Editing a minibinder against a DUF6314 family protein

The target was a DUF6314 family protein from Devosia sp.

Target sequence: MASTDRDVQAGDLRGLVGDWSFRRSVTGGSIMTGQATFGRVGDNCLNYAETGTLTLADGKDYAFERRYIYELRGGGFRVMFDEKPPRLFQDVDLDLSGGALIGGGFHNCAPDVYASTYRFDLPVGFRIAHDVSGPRKAYGIVTDYARR

Starting binder: MPLEIKFTKEGVKLRLPHDPGLTISFPTPEQMEDEEFYKEIFKSNLPESPKTQQLFNLFMKYAKKLAKGNVSEEEIKKMNEEINKMLEEVLKE

Predicted structure:
């Protein structure tokens, strides 16, 4: 029974559509928990929205929200800030490996640089990790998503 | 994107450039007056300059005014116009 890897297609990421819970950890002890939704707004366009609670190391809680636009394409996707017009955050190439979609992204937010890793184990879960570095800072952000 | 600041009837909102696109809300009077957390956000996201200090002082004045309540929509509009004017001046540096 031969198994052949194939090219990643835009449709491979449509399994993102729906509702997710997440936990995000930031170097230094801050924790974010919340809920996210991918909504389909075009053939290859998803709106992403998250809301949740940021807990600082001293225990104080703050509400947060964030929106992105995901544009799906053959071979991967683009993540954009939900602005007018949308502005590119990362352009990610994905490989299919053992049923998972895996790739990396890069964003230069001078003077800082984001180097990111994406792993999608659809339909069940996915993980995004950012390594942020700059002249006076270095930290990591890891977010684990689970289907609600 | 640069730091974004918005006063609303529901509180203060800050959109962070370095936690990309994350918007933190400060909806209660106690949170609107949380000078220490605001200082950390401004320090991390704006240049250290006298103009940034002036911006921070005006921001704290408006955040405290919003926290006291009974701020009209027109007053909020003026607060946002003034704070964004100063923010633009800070970001030109």
């Amino acid at each position: 029974m031969a198994s052949t890897d194939r090219d990643v297609q835009a449709g491979d990421l449509r399994g993102l559509v729906g509702d997710w819970s997440f936990r995000r950890s930031v170097t230094g002890g801050s924790i974010m928990t919340g809920q996210a939704t991918f909504g389909r707004v075009g053939d290859n366009c998803l709106n992403y929205a998250e809301t949740g609670t940021l807990t600082l190391a001293d225990g104080k809680d703050y509400a947060f929200e964030r929106r992105y636009i995901y544009e799906l394409r053959g071979g991967g996707f683009r993540v954009m800030f939900d602005e007018k017009p949308p502005r590119l955050f990362q352009d990610v190439d994905l490989d299919l490996s053992g049923g998972a979609l895996i790739g990396g992204g890069f964003h230069n937010c001078a003077p800082d640089v984001y180097a990111s890793t994406y792993r999608f184990d659809l339909p069940v879960g996915f993980r995004i990790a950012h390594d942020v570095s700059g002249p006076r800072k270095a930290y990591g952000i890891v977010t684990d998503y689970a289907r609600r | 994107m640069p730091l974004e600041i918005k006063f609303t009837k529901e509180g203060v909102k800050l959109r962070l450039p370095h936690d990309p696109g994350l918007t933190i809300s400060f909806p209660t009077p106690e949170q609107m007056e949380d000078e220490e957390f605001y200082k950390e956000i401004f320090k991390s996201n704006l240049p250290e300059s006298p103009k940034t200090q002036q911006l921070f002082n005006l921001f704290m004045k408006y955040a405290k005014k919003l926290a006291k309540g009974n701020v009209s929509e027109e007053e909020i509009k003026k607060m946002n116009e003034e704070i964004n004017k100063m923010l633009e001046e800070v970001l030109k540096e």

All structures and binding changes described here are a computational model's predictions, and none was observed experimentally.

The first mutant put methionine in place of the binder's Leu22 and phenylalanine in place of Ile24, and it scored level with the starting design, which remained the running best. Met22 still rested against the target's Met32 and Phe64 but no longer against Arg66. Phe24 kept the contact with the target's Tyr62 and also reached Leu54 and Phe64. Both strand positions stayed hydrophobic against a largely hydrophobic surface, which may be why little changed.

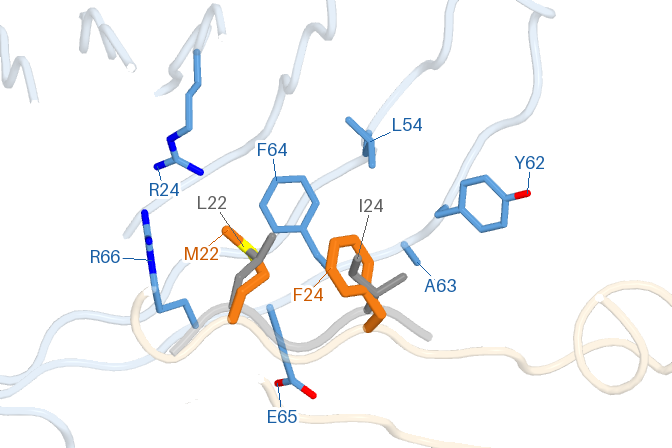
Methionine in place of Leu22 and phenylalanine in place of Ile24 near the target's Tyr62, Phe64 and Arg66, with old side chains gray, new ones orange and target residues blue. Throughout, dashed lines are the polar contacts of just the one model drawn; the discussion ignores those that don't recur across predictions.

With glutamine in place of His18 and methionine in place of Pro20, predicted binding was about the same, and neither edit was kept. In this binder loop, Gln18 gave up histidine's hydrogen bonds to the target's Asp112, Lys137 and Tyr139 while picking up Cys109. Met20 lost the target's Phe81 and a backbone bond to Arg66, but extended to His130 and Ile141. Gains and losses may have cancelled.

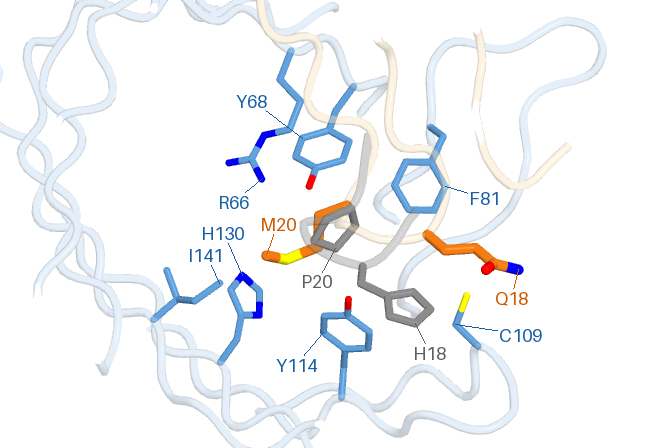
Glutamine in place of His18 and methionine in place of Pro20, with the target's Tyr68, Cys109, Tyr114 and His130.

Asparagine in place of Arg15, together with arginine in place of Leu22, scored below the running best. Arg15 had formed a salt bridge with the target's Glu83, whereas the short, neutral asparagine found no lasting partner. Arg22 still lay against the target's Met32 and Phe64, but brought a positive charge to that greasy patch and lost contact with Arg66. Either edit could have been responsible.

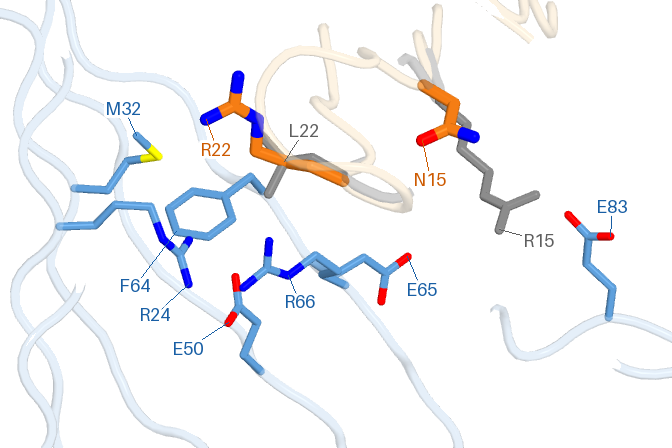
Asparagine in place of Arg15 and arginine in place of Leu22, with the target's Met32, Phe64, Arg66 and Glu83.

A mutant with alanine in place of Gly21 and asparagine in place of Phe37 was predicted to bind much more weakly. Phe37, on the binder's second helix, had covered the target's Leu56 and Tyr62. Asn37 hydrogen-bonded to Tyr62 but left Leu56, probably a poor exchange for a hydrophobic ring. Ala21, like the glycine, only grazed the target, so its contacts did not reveal its share of the loss.

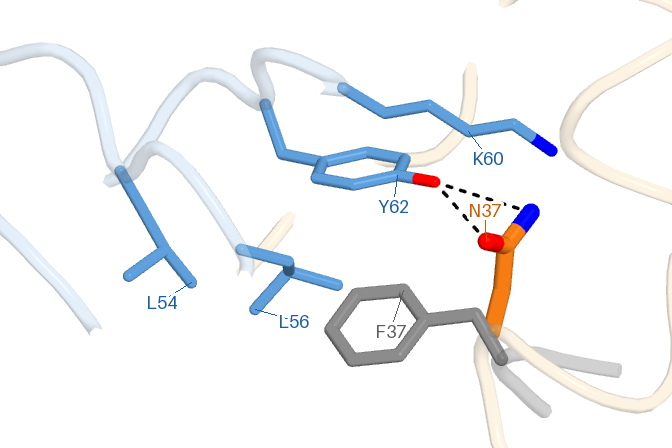
Asparagine in place of Phe37, with the target's Leu54, Leu56, Lys60 and Tyr62.

Threonine in place of Gln31 and asparagine in place of Ser44 put the next mutant far below the running best. From the binder's first helix, Gln31 had leaned on the target's Tyr62 and hydrogen-bonded to the backbone of Asp61. The shorter threonine did neither and merely brushed Lys60. Position 44 hardly met the target before or after, making the lost reach at 31 the likelier cause.

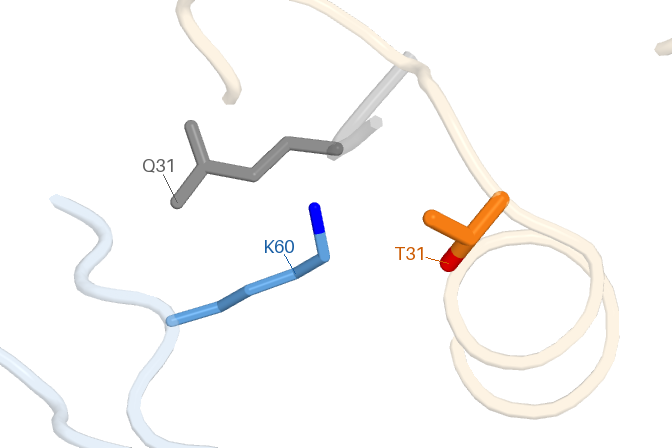
Threonine in place of Gln31 near the target's Lys60, with the old binder laid onto the new pose.

Predicted binding was also much weaker with glutamine in place of Leu22 and alanine in place of Phe26. Gln22 set a polar amide against the target's Met32 and Phe64 and lost Arg66, and the binder's Pro20 lost its backbone bond to that arginine. Ala26 still touched the target's Tyr62, but a methyl group offers far less surface than a ring. Both edits plausibly thinned the hydrophobic packing along the binder's third strand.

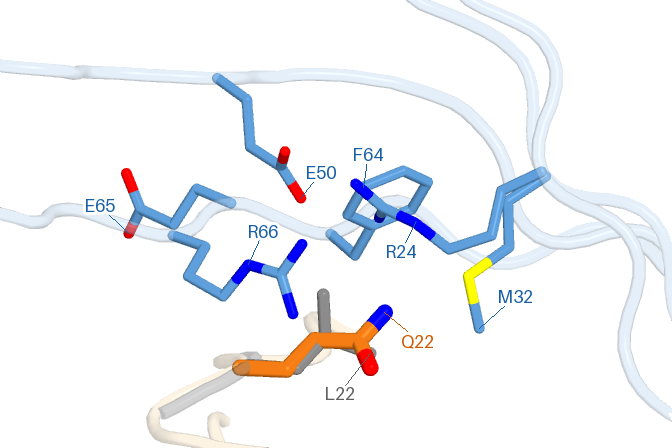
Glutamine in place of Leu22, with the target's Met32, Phe64 and Arg66.

The mutant carrying isoleucine in place of Leu22 and serine in place of Phe37 scored below the running best. Isoleucine kept all of leucine's partners. Ser37 formed hydrogen bonds with the target's Asp58 and Tyr62 but abandoned Leu56, and the binder's Gln31 lost its bond to the target's Asp61. Again, new polar contacts did not appear to repay the loss of the ring.

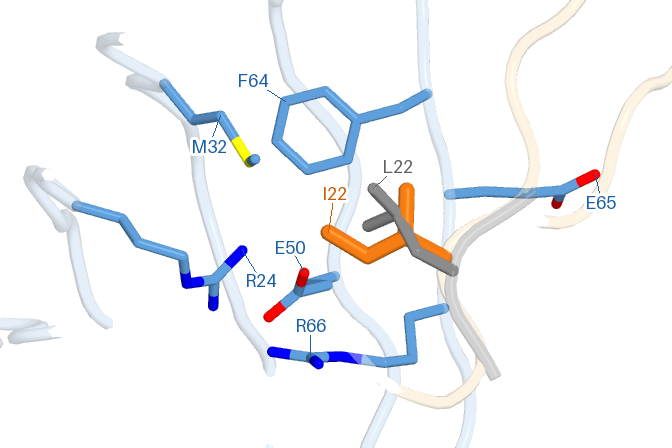
Isoleucine in place of Leu22, with the target's Met32, Phe64 and Arg66.

Leucine in place of Gly21, with tyrosine in place of Phe26, scored far below the running best. The model could not place this binder reliably, so there were no new contacts to interpret. Gly21 had sat near the target's Glu65, Arg66 and Phe81, where there may be little room for a side chain, as the earlier alanine mutant also suggested. The hydroxyl added at 26 could have contributed too.

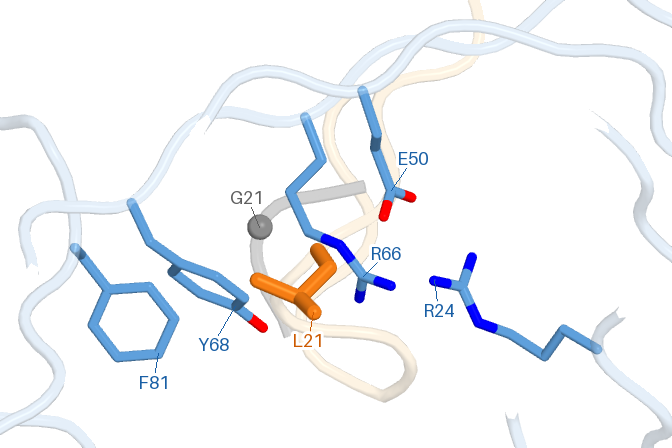
Leucine in place of Gly21 near the target's Arg66, Tyr68 and Phe81, with the mutant laid onto the earlier design's pose.

With arginine in place of Lys13 and tryptophan in place of Phe37, the binder was predicted to bind more weakly. Arg13 preserved the salt bridge to the target's Glu65, and Trp37 covered Leu56 and Tyr62 as phenylalanine had. The contacts did not explain the drop, though the bulkier indole may have fitted less well.

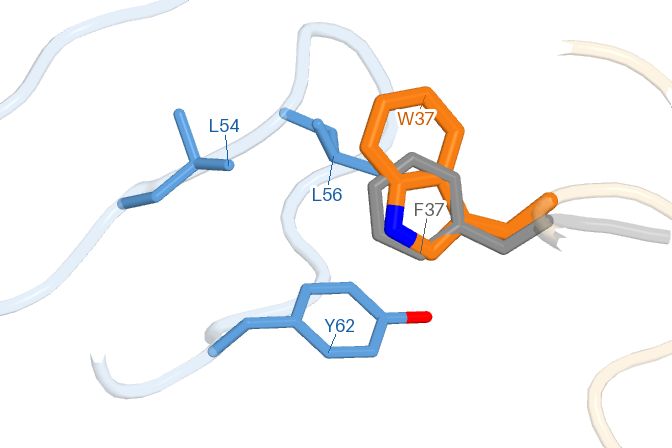
Tryptophan in place of Phe37, with the target's Leu54, Leu56 and Tyr62.

Next came leucine in place of Met1 and glutamine in place of Phe37, which scored far below the running best. At the binder's N-terminus, Leu1 added the target's Phe81 and Cys109 to the existing contact with Arg87. Gln37, however, held only Tyr62 and let go of Leu56. The resemblance to the asparagine and serine mutants pointed to position 37.

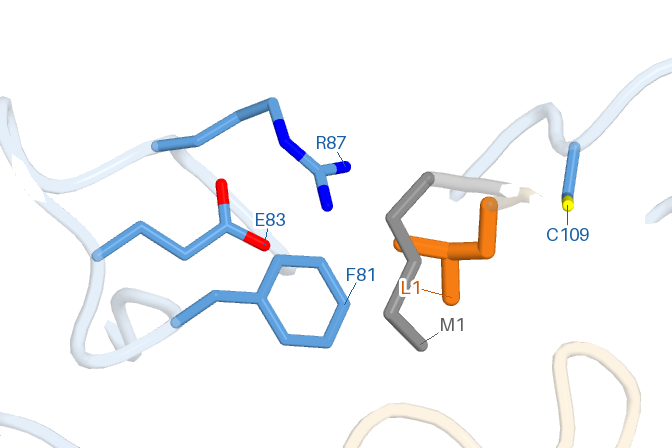
Leucine in place of Met1, with the target's Phe81, Arg87 and Cys109.

Much weaker binding was predicted for valine in place of Phe26 combined with glutamine in place of Asp34. Val26 still met the target's Tyr62, though with a smaller side chain. Asp34, in a binder loop, had made a salt bridge with the target's Lys60 and a hydrogen bond with Tyr62, while neutral Gln34 simply lay against Lys60. This pair alone could not separate the lost ring from the lost charge.

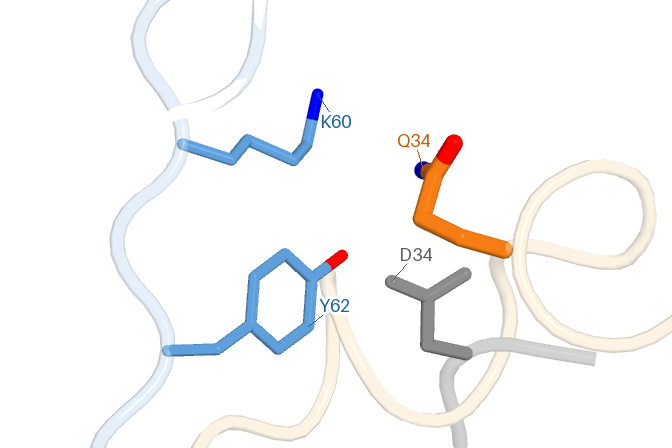
Glutamine in place of Asp34, with the target's Lys60 and Tyr62.

Leucine in place of Pro17 and leucine in place of Pro20 scored above the running best, and both edits were carried forward. Leu17 touched the target only lightly, as the proline had. Leu20 kept the target's Phe89, Tyr114 and the backbone bond to Tyr68, and reached His130 while giving up Phe81 and Arg66. Between them, the binder's His18 gained the target's Cys109, and its Asp19 formed a salt bridge with the target's Lys137. Removing two rigid prolines may have let the loop settle against this aromatic area.

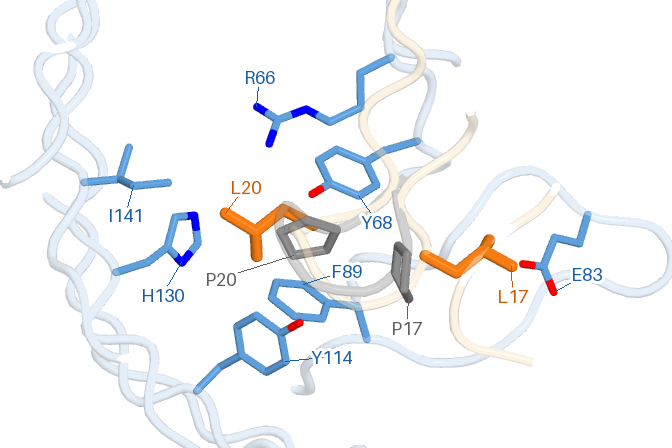
Leucine in place of both Pro17 and Pro20, with the target's Tyr68, Phe89, Tyr114 and His130.

On this new running best, alanine in place of Asp34 and alanine in place of Asn45 left predicted binding essentially unchanged, and they were not kept. Ala34 rested on the target's Tyr62 without the salt bridge to Lys60, and Ala45 lost asparagine's hydrogen bond to the target's Lys137. Those polar links therefore looked dispensable, which shifted suspicion for the earlier valine and glutamine mutant toward the loss of Phe26.

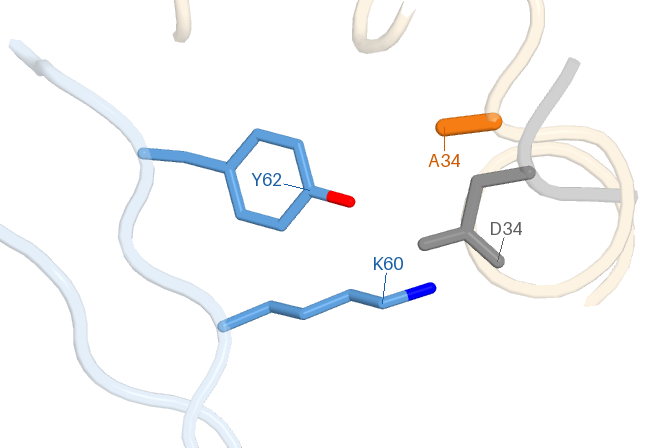
Alanine in place of Asp34, with the target's Lys60 and Tyr62.

Lysine in place of Thr23 and tyrosine in place of Phe37 scored on a par with the running best, which stayed as it was. Position 23 paired with the target's Glu65 through backbone atoms, and lysine preserved that pairing. Tyr37 stayed on the target's Leu56 and Tyr62, though it missed Leu54, which Phe37 touched in the running best. A ring of about phenylalanine's size seemed to suit this spot.

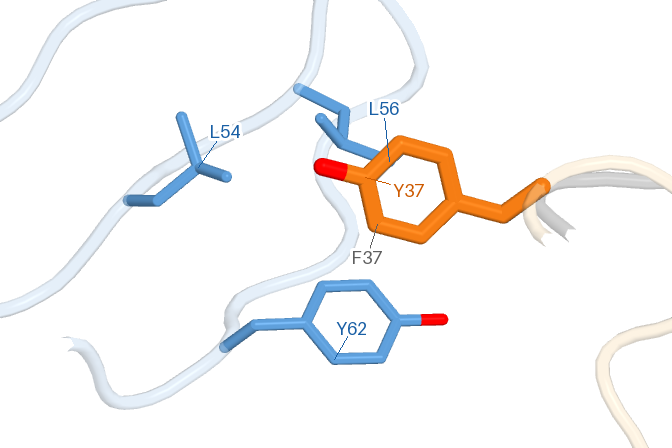
Tyrosine in place of Phe37, with the target's Leu54, Leu56 and Tyr62.

A mutant with isoleucine in place of Arg15 and glutamate in place of Phe37 was predicted to bind far more weakly. Ile15 could not replace the salt bridge to the target's Glu83. Glu37 lost the packing against the target's Leu54, Leu56 and Tyr62 and brought its negative charge close to Asp58. Lost attraction, lost hydrophobic cover and added repulsion could all have played a part.

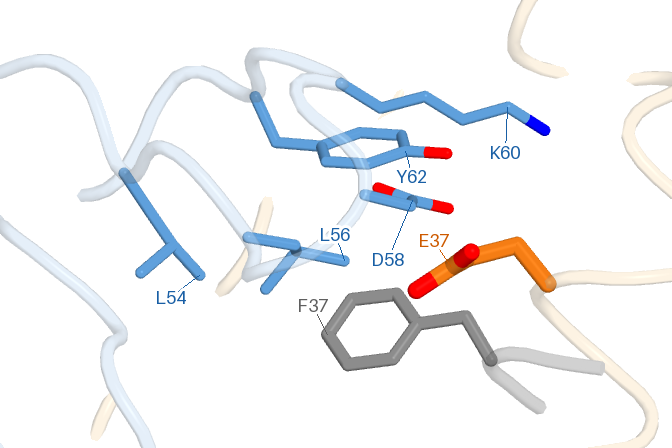
Glutamate in place of Phe37, with the target's Leu56, Asp58 and Tyr62.

Aspartate in place of His18, along with proline back in place of Leu20, scored below the running best. Asp18 gained a salt bridge with the target's Arg87 but lost hydrogen bonds to Asp112 and Lys137. Pro20 recovered the target's Arg66 and Phe81 at the expense of Tyr114 and His130, and the binder's Asp19 lost its salt bridge to Lys137. This was consistent with leucine helping at 20, although the aspartate might also have hurt.

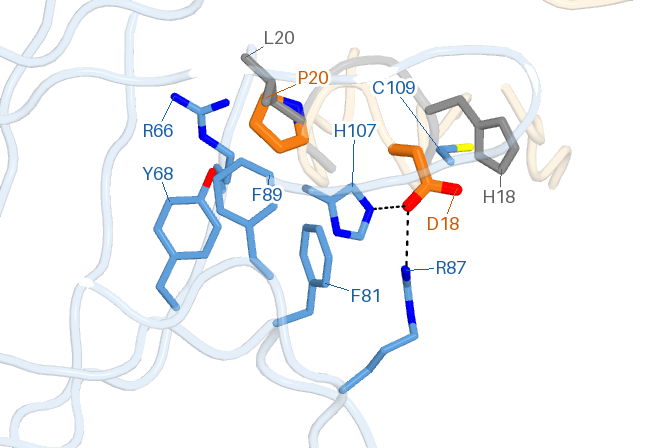
Aspartate in place of His18 and proline in place of Leu20, with the target's Arg66, Phe81, Arg87 and Phe89.

With glycine in place of His18 and glutamine in place of Asp19, the binder was predicted to bind more tightly, and this mutant became the running best. His18's contacts with the target's Cys109, Asp112, Tyr114 and Lys137 disappeared, as did Asp19's with Lys137 and Tyr139. Instead, Gly18 made a backbone hydrogen bond to the target's Tyr139 and Gln19 one to Arg66, while the binder's Leu17 settled onto the target's Phe81 and Cys109. Glycine's flexibility may have allowed a snugger loop, but the two edits were not tested separately.

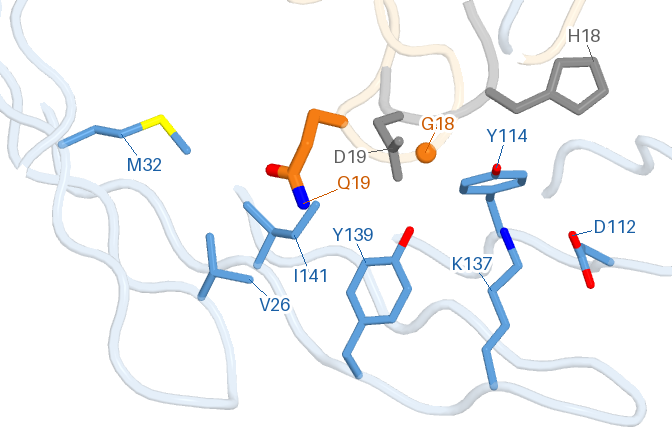
Glycine in place of His18 and glutamine in place of Asp19, with the target's Asp112, Tyr114, Lys137 and Tyr139.

Aspartate in place of Leu22 and phenylalanine in place of Gln31 scored far below the running best. No trustworthy pose emerged, so any explanation was tentative. Aspartate would put a charge where leucine had lain against the target's Met32 and Phe64, and phenylalanine's side chain could not repeat glutamine's hydrogen bond to the backbone of the target's Asp61.

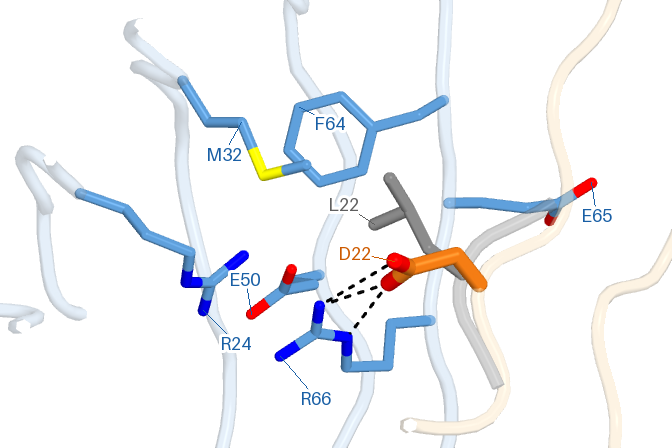
Aspartate in place of Leu22, with the target's Met32, Phe64 and Arg66.

The best design overall carried Leu17, Gly18, Gln19 and Leu20, all in one loop. It scored far above the starting design, and its interface was modelled with confidence.

Final binder: MPLEIKFTKEGVKLRLLGQLGLTISFPTPEQMEDEEFYKEIFKSNLPESPKTQQLFNLFMKYAKKLAKGNVSEEEIKKMNEEINKMLEEVLKE

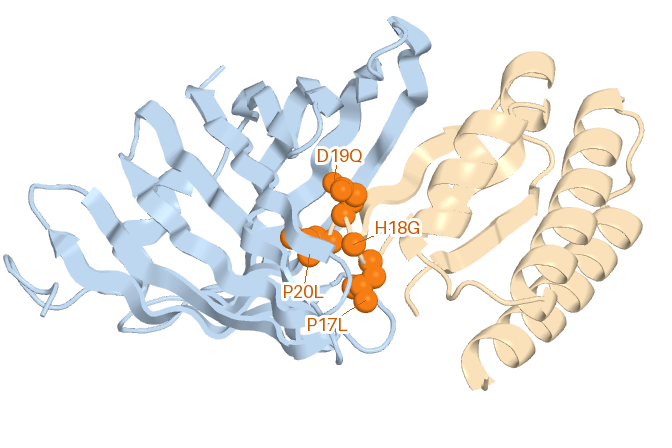
The whole final complex, with the target pale blue, the binder pale orange and side chains that differ from the start as orange spheres.

For this target, the predictions favored a binder strand whose backbone at 23 and 25 paired with the target's Glu65 and Ala63. Beside that pairing, they favored leucine or methionine at 22 against the target's Met32 and Phe64, and a cluster around its Tyr62: a hydrophobic residue at 24, phenylalanine at 26, glutamine at 31, and phenylalanine or tyrosine at 37, which also covered Leu56. In the loop, they favored leucines at 17 and 20, facing the target's Phe81 and Cys109 and its Phe89, Tyr114 and His130 respectively, with glycine and glutamine between them making backbone hydrogen bonds. Arg15 opposite the target's Glu83 looked worth keeping, while the polar contacts of Asp34 and Asn45 seemed optional.

Since edits always came in pairs, these single-position lessons remain inferences. The predictions argued against polar or charged side chains at 22, non-aromatic polar ones or possibly tryptophan at 37, and replacing Gly21, Phe26 or Gln31. Extra hydrogen bonds did not appear to compensate for uncovering the target's hydrophobic surface.